Interviewer: What chemical problem does this site pose?

Designer: The target, a response regulator receiver domain-containing protein from Pseudooceanicola nitratireducens, presents greasy side chains interspersed with histidines and charges. A binder has to cover the former without stranding the latter away from water. Every structure and outcome here comes from a computer model, with nothing measured in an assay.

Interviewer: The target sequence is: MGVARIFIADDDEDYLAAFRIGMESIGHKVFSVNSGAQVMDALRDGHYDIVFLDVVMPGGGAISLVHKIRLEYPDVLIVIMTGHSELYNTPVFTEGFRLATARIKKSASLDEIKAMLSSLLMPK

The starting design, a helical minibinder of 84 residues, is: MPRRRRSEFEFNPEINPRFLEALVRLRLMLRAYERGEISPAEYKARFGQLEDVFDDMDTEDIEILFLYFAENPEEFERRLAEEE

The predicted pose of the binder on its target:
């Protein structure tokens, strides 16, 4: 698998640090912001293969961001991170995050995230 | 522990009705968009009318909605039928 440019938005600094270390250890480049308000400007200023968004962020809802990103960057992969995977069947997820590419638990291991990336970044 | 009749369930947890209404409207917009009935530009404009509602939705609001739908699994589809 080649080097991916990964963007992540999450206000949990410890999670961001762990995520960065894990992704860089397998060869990817990680860029991050810690608030929803910074996301669209950062995406405009850079080029990313995949965006990871925390479901809840200070400064603005991930639901709004998913829709904005999809409409402006139709080819970018969008992964929603949540601590509540058991509730994926609710209208919050089925409608609010409908346009996301995938979802993953914030508790996911590095191996699980690596497997997801292999699947999502594989040429079709 | 249950103390009262059905009216306590309607109240507790109390959902903010604007969030439920926004999700219903969003489902209708997504349906139209996915069917090709509205353009991406029209979808974006309509979503803009809901943006403030979803921006106001914090973690507690999301948790309350999850619990509401878990306890009322048919409510979302019932509300959709009323809008159609």
């Amino acid at each position: 698998m080649g080097v991916a440019r990964i963007f992540i938005a999450d206000d949990d600094e410890d999670y961001l640090a762990a995520f960065r270390i894990g992704m860089e250890s397998i060869g990817h480049k990680v860029f991050s912001v810690n608030s929803g308000a910074q996301v669209m400007d950062a995406l405009r200023d850079g080029h990313y293969d995949i965006v990871f968004l925390d479901v809840v962020m200070p400064g603005g809802g991930a639901i709004s961001l998913v829709h904005k990103i999809r409409l402006e960057y139709p080819d970018v992969l969008i992964v929603i991170m949540t601590g509540h995977s058991e509730l994926y069947n609710t209208p919050v997820f089925t409608e609010g995050f409908r346009l996301a590419t995938a979802r993953i638990k914030k508790s996911a291991s590095l191996d699980e995230i690596k497997a997801m990336l292999s699947s999502l970044l594989m040429p079709k | 522990m249950p103390r009262r009749r059905r009216s306590e369930f309607e109240f507790n947890p109390e959902i903010n009705p604007r969030f439920l209404e926004a999700l219903v409207r969003l489902r209708l917009m997504l349906r139209a968009y996915e069917r090709g009935e509205i353009s991406p530009a029209e979808y974006k404009a309509r979503f803009g009318q809901l943006e403030d509602v979803f921006d106001d939705m914090d973690t507690e609001d999301i948790e309350i909605l999850f619990l509401y739908f878990a306890e009322n699994p048919e409510e979302f589809e019932r509300r959709l039928a009323e809008e159609e």

Each candidate is compared with the working design, the best so far. How would L26F+L30M change the binder's engagement with the target?

Designer: It weakens predicted engagement. In the binder's second helix, Leu26 rests on the target's His67 and Glu95, and Leu30 on Glu95, Arg98 and Leu99. The candidate has no reliable placement, so crowding by the larger ring is only a guess.

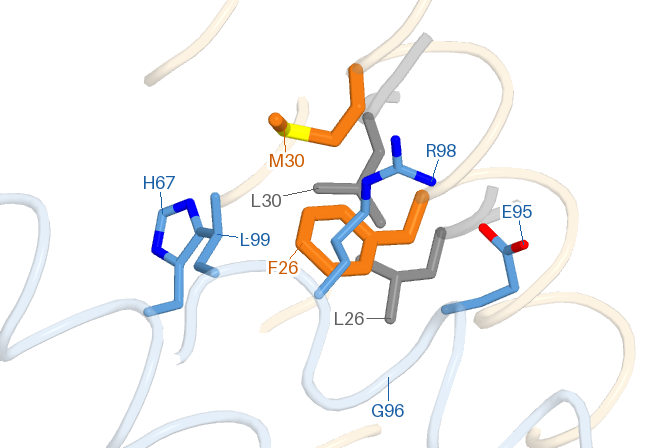
L26F+L30M near target His67, Glu95, Arg98 and Leu99, with old side chains gray, new ones orange and target residues blue. In every panel, a dashed line is a polar contact in that particular model; only those that persist from model to model count as bonds in the text.

Interviewer: Does F54V+F69I bind less or more avidly?

Designer: Far less avidly, the model predicts. Binder Phe54, in the third helix, covers target Ile63, while Phe69, in the fourth, covers Thr90 and Pro91. No dependable pose emerges. The smaller, branched replacements may lack the rings' reach.

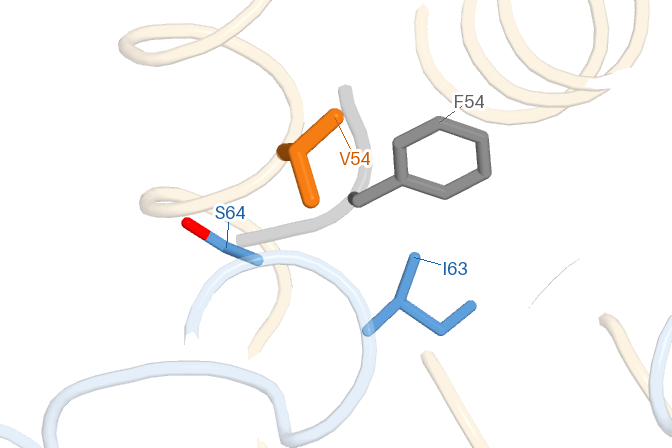
F54V beside target Ile63 and Ser64.

Interviewer: Would ordering L26F+F69L give me a better binder?

Designer: No, a far worse one is expected. This changes the binder's contacts with target His67 and Glu95, and with Thr90 and Pro91. Both positions stay hydrophobic, yet the docking becomes uncertain, suggesting that shape matters too.

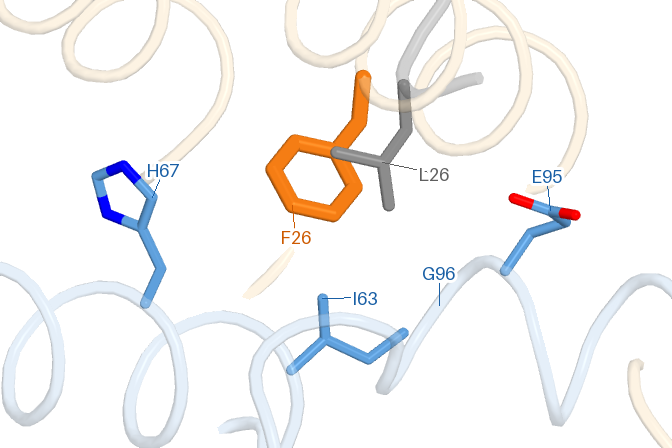
L26F near target Ile63, His67 and Glu95.

Interviewer: Does F54L+D55E+F76L weaken the interaction?

Designer: Yes, greatly, in the prediction. The binder gives up rings against target Ile63 and against Pro91 and Glu95, and lengthens the acid that hydrogen-bonds to Ser64. Without a trustworthy pose, I can't apportion the blame.

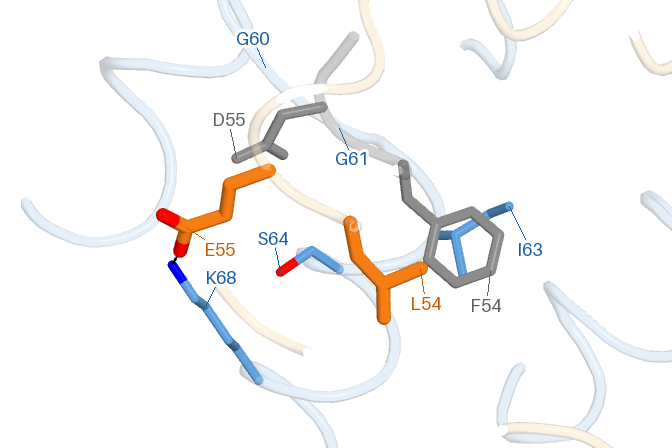
F54L+D55E near target Ile63, Ser64 and Lys68.

Interviewer: Would L26M+E63P+F76I hurt the binder's grip?

Designer: Yes, predicted binding drops sharply, with no settled pose. Binder Leu26 and Phe76 both touch target Glu95 beforehand. Binder Glu63 has no steady contact, but proline lacks a backbone amide hydrogen and could disrupt the fourth helix.

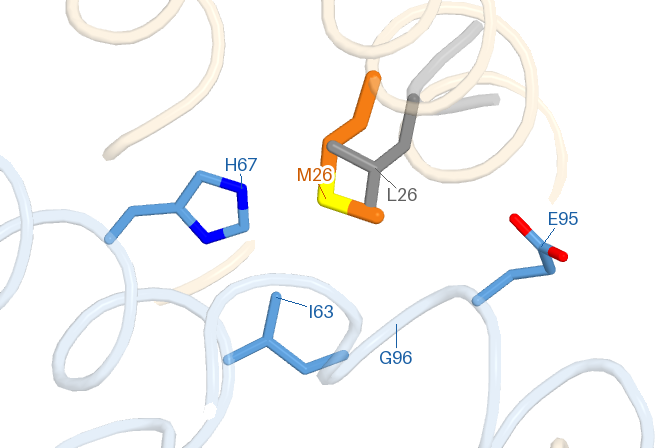
L26M near target Ile63, His67 and Glu95.

Interviewer: Is binding better after K44L+F47Q+D55L, or not?

Designer: Not. It's computed to be far worse. Along the binder's third helix, Lys44 meets target Leu71, Phe47 covers Ser64 and His67, and Asp55 hydrogen-bonds to Ser64. Leucine can't make that bond and glutamine offers less nonpolar surface, though the complex is too uncertain to confirm either explanation.

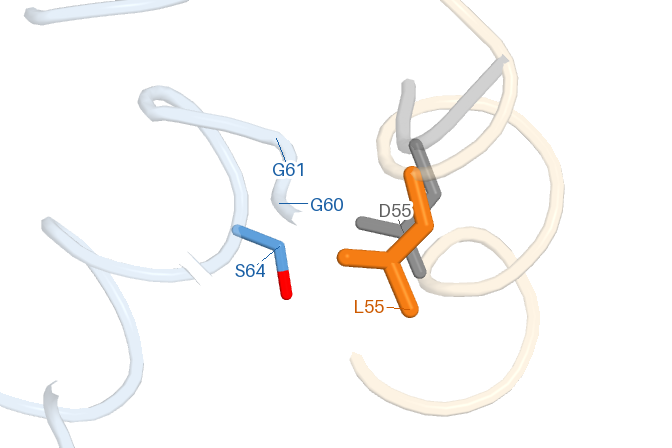
D55L beside target Gly60, Gly61 and Ser64.

Interviewer: What does L23F+L67Y do to engagement?

Designer: It strengthens predicted engagement. Binder Phe23 keeps the leucine's contacts with target Pro91 and Val92 and also reaches Ile63. Tyr67 grazes target His84, where leucine had no steady partner. A ring spanning that hydrophobic patch plausibly outweighs packing lost by binder Tyr43 and Leu65, but neither mutation is isolated. Both enter the working design.

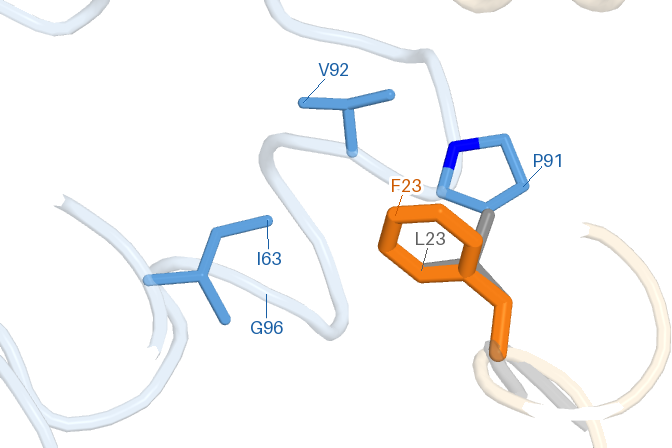
L23F among target Ile63, Pro91, Val92 and Gly96.

Interviewer: Is F47E+F54Y+F69Y less or more avid than that?

Designer: Far less avid, by prediction, and it lacks a credible pose. The binder's original rings cover target Ser64 and His67, Ile63, and Thr90 through Val92, respectively. Burying a new charge or hydroxyl there may cost more in lost water than it repays.

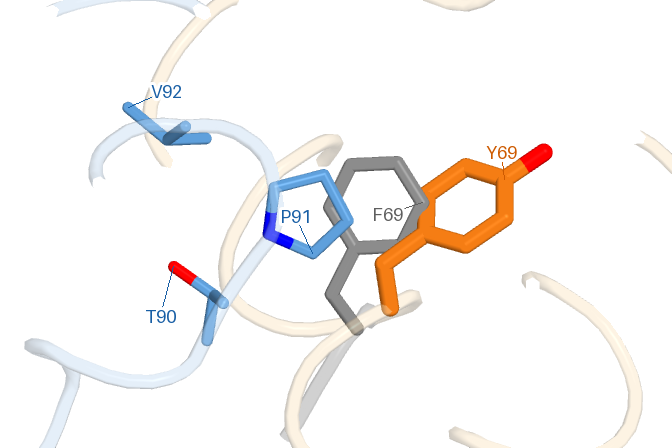
F69Y near target Thr90, Pro91 and Val92, with the variant laid onto the earlier design's pose.

Interviewer: Would I get a better binder by ordering F23M+L26E+R27Q?

Designer: No, the forecast is a much worse one. The binder loses Phe23's ring and Arg27's salt bridge to target Glu95, while putting an acid at position 26, beside that same glutamate. Repulsion is plausible, but the model can't place this candidate with confidence.

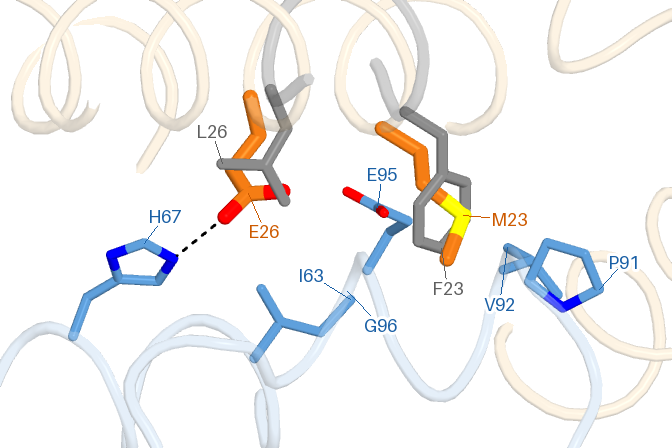
F23M+L26E near target Ile63, His67, Val92 and Glu95.

Interviewer: Does T59W+F69Y weaken the interaction?

Designer: Yes, the modelled interaction is far weaker. Binder Thr59 touches target Val56; tryptophan adds Val55, Leu87 and His84, hydrogen-bonding to the histidine. But Tyr69 keeps only Val92, losing Thr90 and Pro91, and binder Leu26 and Leu26's fellow contact on Glu95, Phe76, both leave that glutamate. Gains at one spot may unseat another.

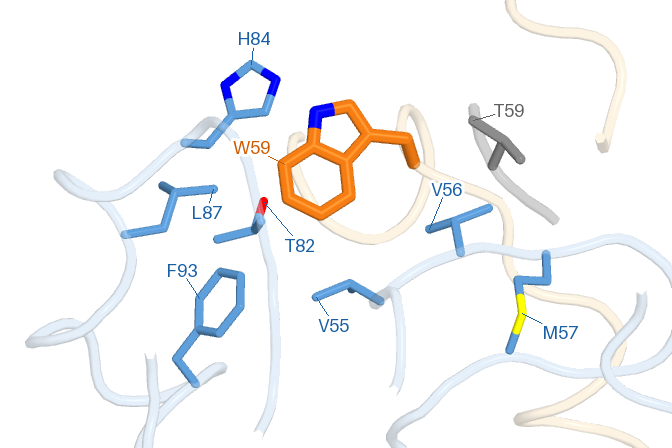
T59W among target Val55, Val56, His84 and Leu87.

Interviewer: Would R27I+L30G+F76L hurt the grip?

Designer: No, it's predicted to improve it greatly. Binder Ile27 still lies against target Glu95, and Arg31 takes over the salt bridge. Gly30 only brushes Leu99, giving up the leucine's wider packing, and position 76 moves from Pro91 and Glu95 to Val92. The pose shifts, bringing binder Leu26 onto target Ile63 and Phe23 onto Gly96, while Asp55 loses its bond to Ser64. Less bulk may let the helices seat differently. All three mutations carry forward, sharing the credit.

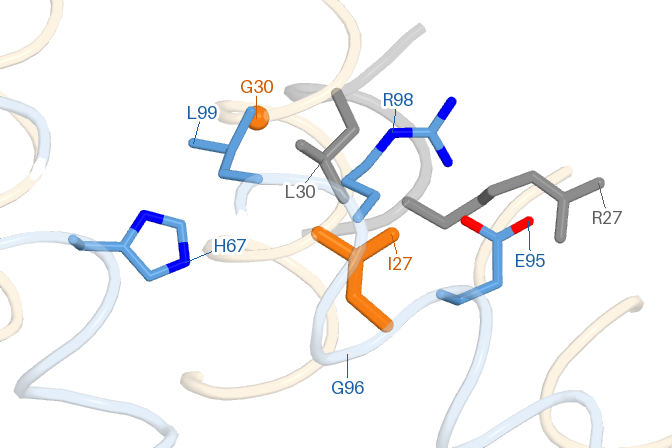
R27I+L30G near target His67, Glu95, Arg98 and Leu99.

Interviewer: Is binding better after L26M+T59L?

Designer: No, far worse in the model. Binder Met26 keeps target Ile63 and His67 and adds Gly96; Leu59 touches Val56, Met57 and Pro58, just as threonine does. However, backbone hydrogen bonds from binder Phe54 and Met57 to the target's Gly59 and Gly60 disappear. The larger side chains may prevent that close approach.

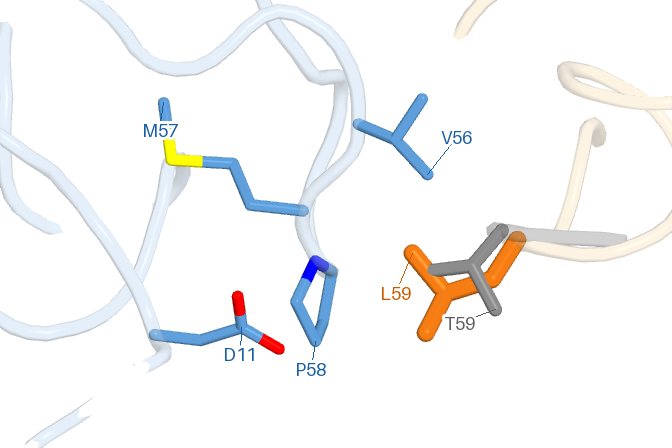
T59L beside target Val56, Met57 and Pro58.

Interviewer: How would E51D+F66R change engagement?

Designer: It severely weakens predicted engagement, leaving no convincing pose. Binder Phe66 sits among target Val55, Ile63, Leu87, Val92, Phe93 and Phe97, an inhospitable pocket for arginine's charge. Shortening binder Glu51 could also strain its salt bridge to Lys68.

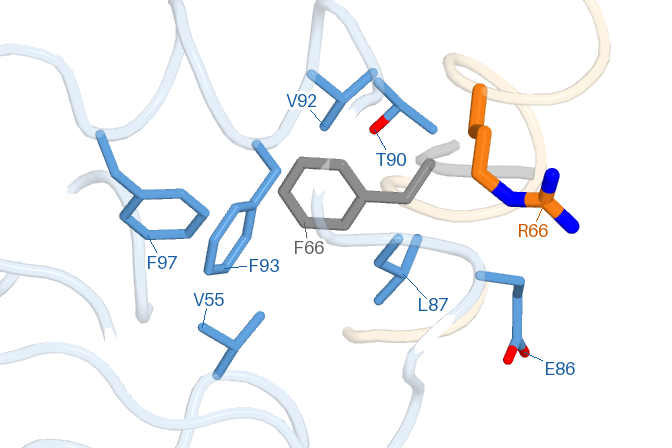
F66R among target Val55, Leu87, Val92, Phe93 and Phe97.

Interviewer: Does R6T+F47N+I62Y bind less or more avidly?

Designer: Less avidly, as modelled. Binder Thr6 loses arginine's hydrogen bond to target His84. Asn47 only skims His67 and Lys68, where phenylalanine covers both plus Leu71. Tyr62 extends isoleucine's contacts to Ile63 and hydrogen-bonds to Gly61's backbone, but binder Phe54 leaves Ile63. The losses apparently dominate.

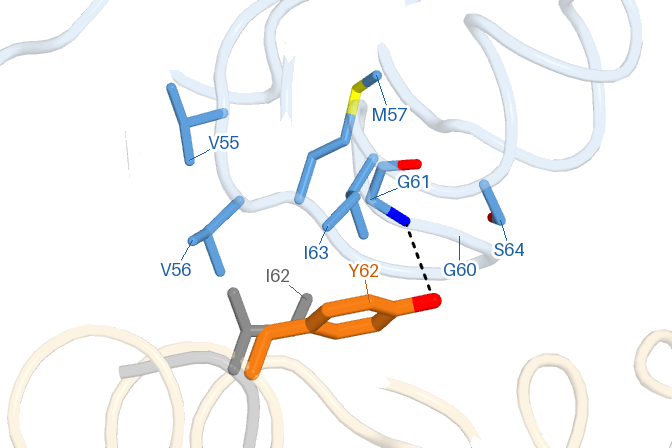
I62Y near target Val56, Gly60, Gly61 and Ile63.

Interviewer: Would ordering F47Q+Y67V give me a better binder?

Designer: No, a worse one, computationally. Binder Gln47 retains only target Lys68. In the working design, Tyr67 now hydrogen-bonds to His84 and Glu86 and packs against Leu87; valine, short and without a hydroxyl, keeps none of that. Either lost ring could matter.

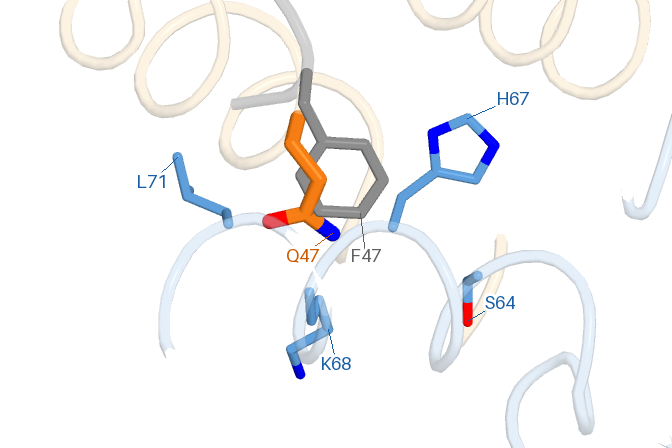
F47Q beside target Ser64, His67, Lys68 and Leu71.

Interviewer: Does I27L+P40Y weaken the interaction?

Designer: No, the predicted interaction tightens. Binder Leu27 adds target Gly96 to its Glu95 contact. At the start of the third helix, Tyr40 packs on target Leu71, which proline scarcely reaches, and hydrogen-bonds to its backbone. Binder Met29 and Tyr33 also meet His67 and Leu99. The wider coverage seems to offset some lost contacts and binder Arg35's approach to the like-charged Arg98. Both mutations join the working design.

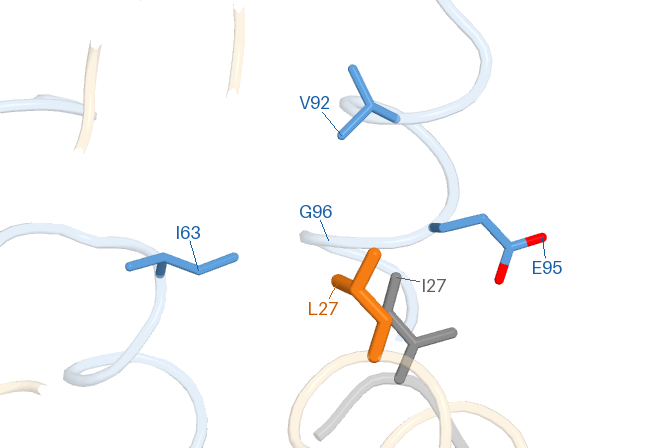
I27L near target Ile63, Val92, Glu95 and Gly96.

Interviewer: Would R3K+F23I hurt the grip?

Designer: Yes, expected binding falls steeply. Binder position 3 has no steady contact either way. Ile23 keeps target Val92 but loses Ile63, the pose shifts, and binder Leu26 and Met29 leave His67. That points to the missing ring, although it isn't changed alone.

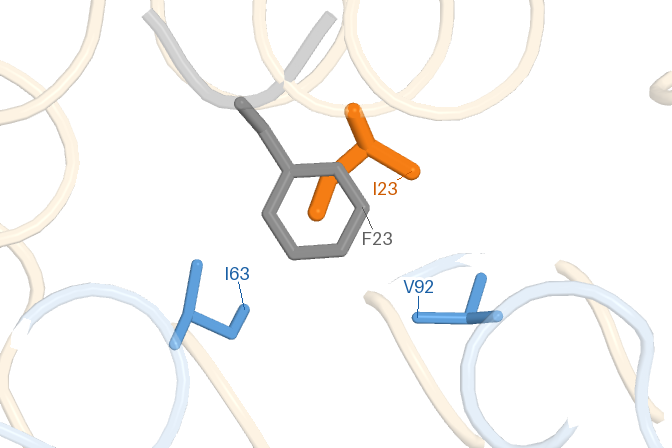
F23I beside target Ile63 and Val92.

Interviewer: Is binding better after R3D+F66N, or not?

Designer: Not. The prediction is far worse. Binder position 3 again has no stable partner. Asn66 hydrogen-bonds to target Thr90 and still touches Leu87 and Val92, but abandons Val55, Ile63, Phe93 and Phe97. A small amide seems a poor substitute for a ring filling that pocket.

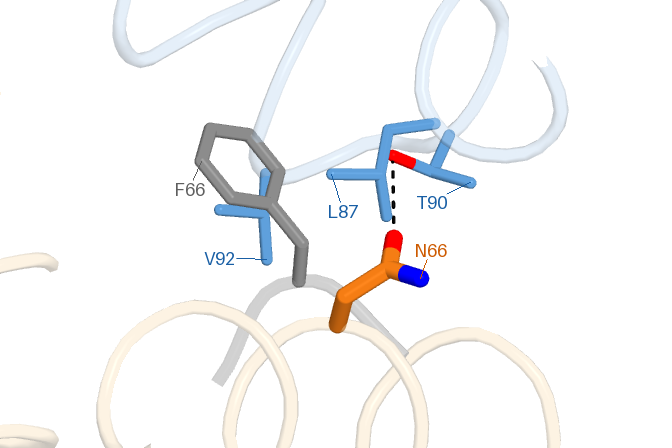
F66N near target Leu87, Thr90 and Val92, with the old binder laid onto the new pose.

Interviewer: How would L26E+G30A+F54I change engagement?

Designer: It weakens predicted engagement greatly. Binder Glu26 keeps leucine's partners and hydrogen-bonds to target His67, but places a charge against Ile63. Ile54 loses Ile63, retaining only Ser64. Ala30 packs on Leu99, which glycine merely grazes, while binder Glu34 loses that contact. Poorer nonpolar cover of Ile63 is a plausible cause.

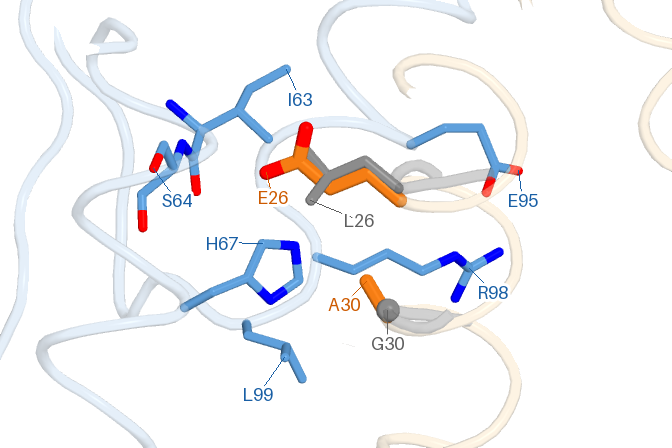
L26E+G30A near target Ile63, His67, Glu95 and Leu99.

Interviewer: Which design comes out best overall?

Designer: The one carrying L23F+R27L+L30G+P40Y+L67Y+F76L, predicted to bind far better than the start, with a confidently modelled interface.

Its sequence is: MPRRRRSEFEFNPEINPRFLEAFVRLLLMGRAYERGEISYAEYKARFGQLEDVFDDMDTEDIEILFYYFAENPEELERRLAEEE

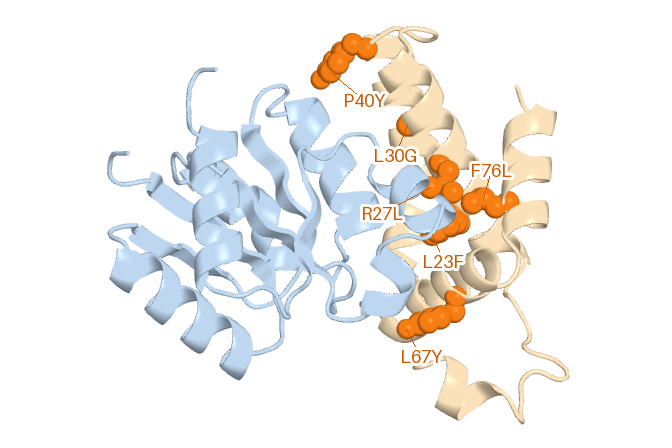
The whole final complex, with the target pale blue, the binder pale orange and side chains that differ from the start as orange spheres.

Interviewer: So what does this target want from a binder?

Designer: The predictions favor a well-fitted hydrophobic core. Binder Phe66 fills the pocket around target Leu87, Phe93 and Phe97, and Phe23 spans Ile63 and Val92. Leu26 and Phe54 also cover Ile63, Phe47 lies across His67, Lys68 and Leu71, and Phe69 rests on Val92.

At the rim, they favor tyrosines that both pack and hydrogen-bond: binder Tyr40 at target Leu71, Tyr43 at His67, and Tyr67 at His84 and Glu86. Complementary charges complete it, with binder Glu51 and Asp55 facing Lys68, Arg31 facing Glu95, and Glu34 facing Arg98. The preferred pose has glycine at binder position 30, leucines at 27 and 76, and a compact threonine at 59.

They disfavor shrinking the core rings, putting polar groups in their place, and adding bulk at binder positions 26 or 59. A new hydrogen bond doesn't guarantee a predicted gain. Since every candidate combines mutations, these preferences for individual positions remain inferences.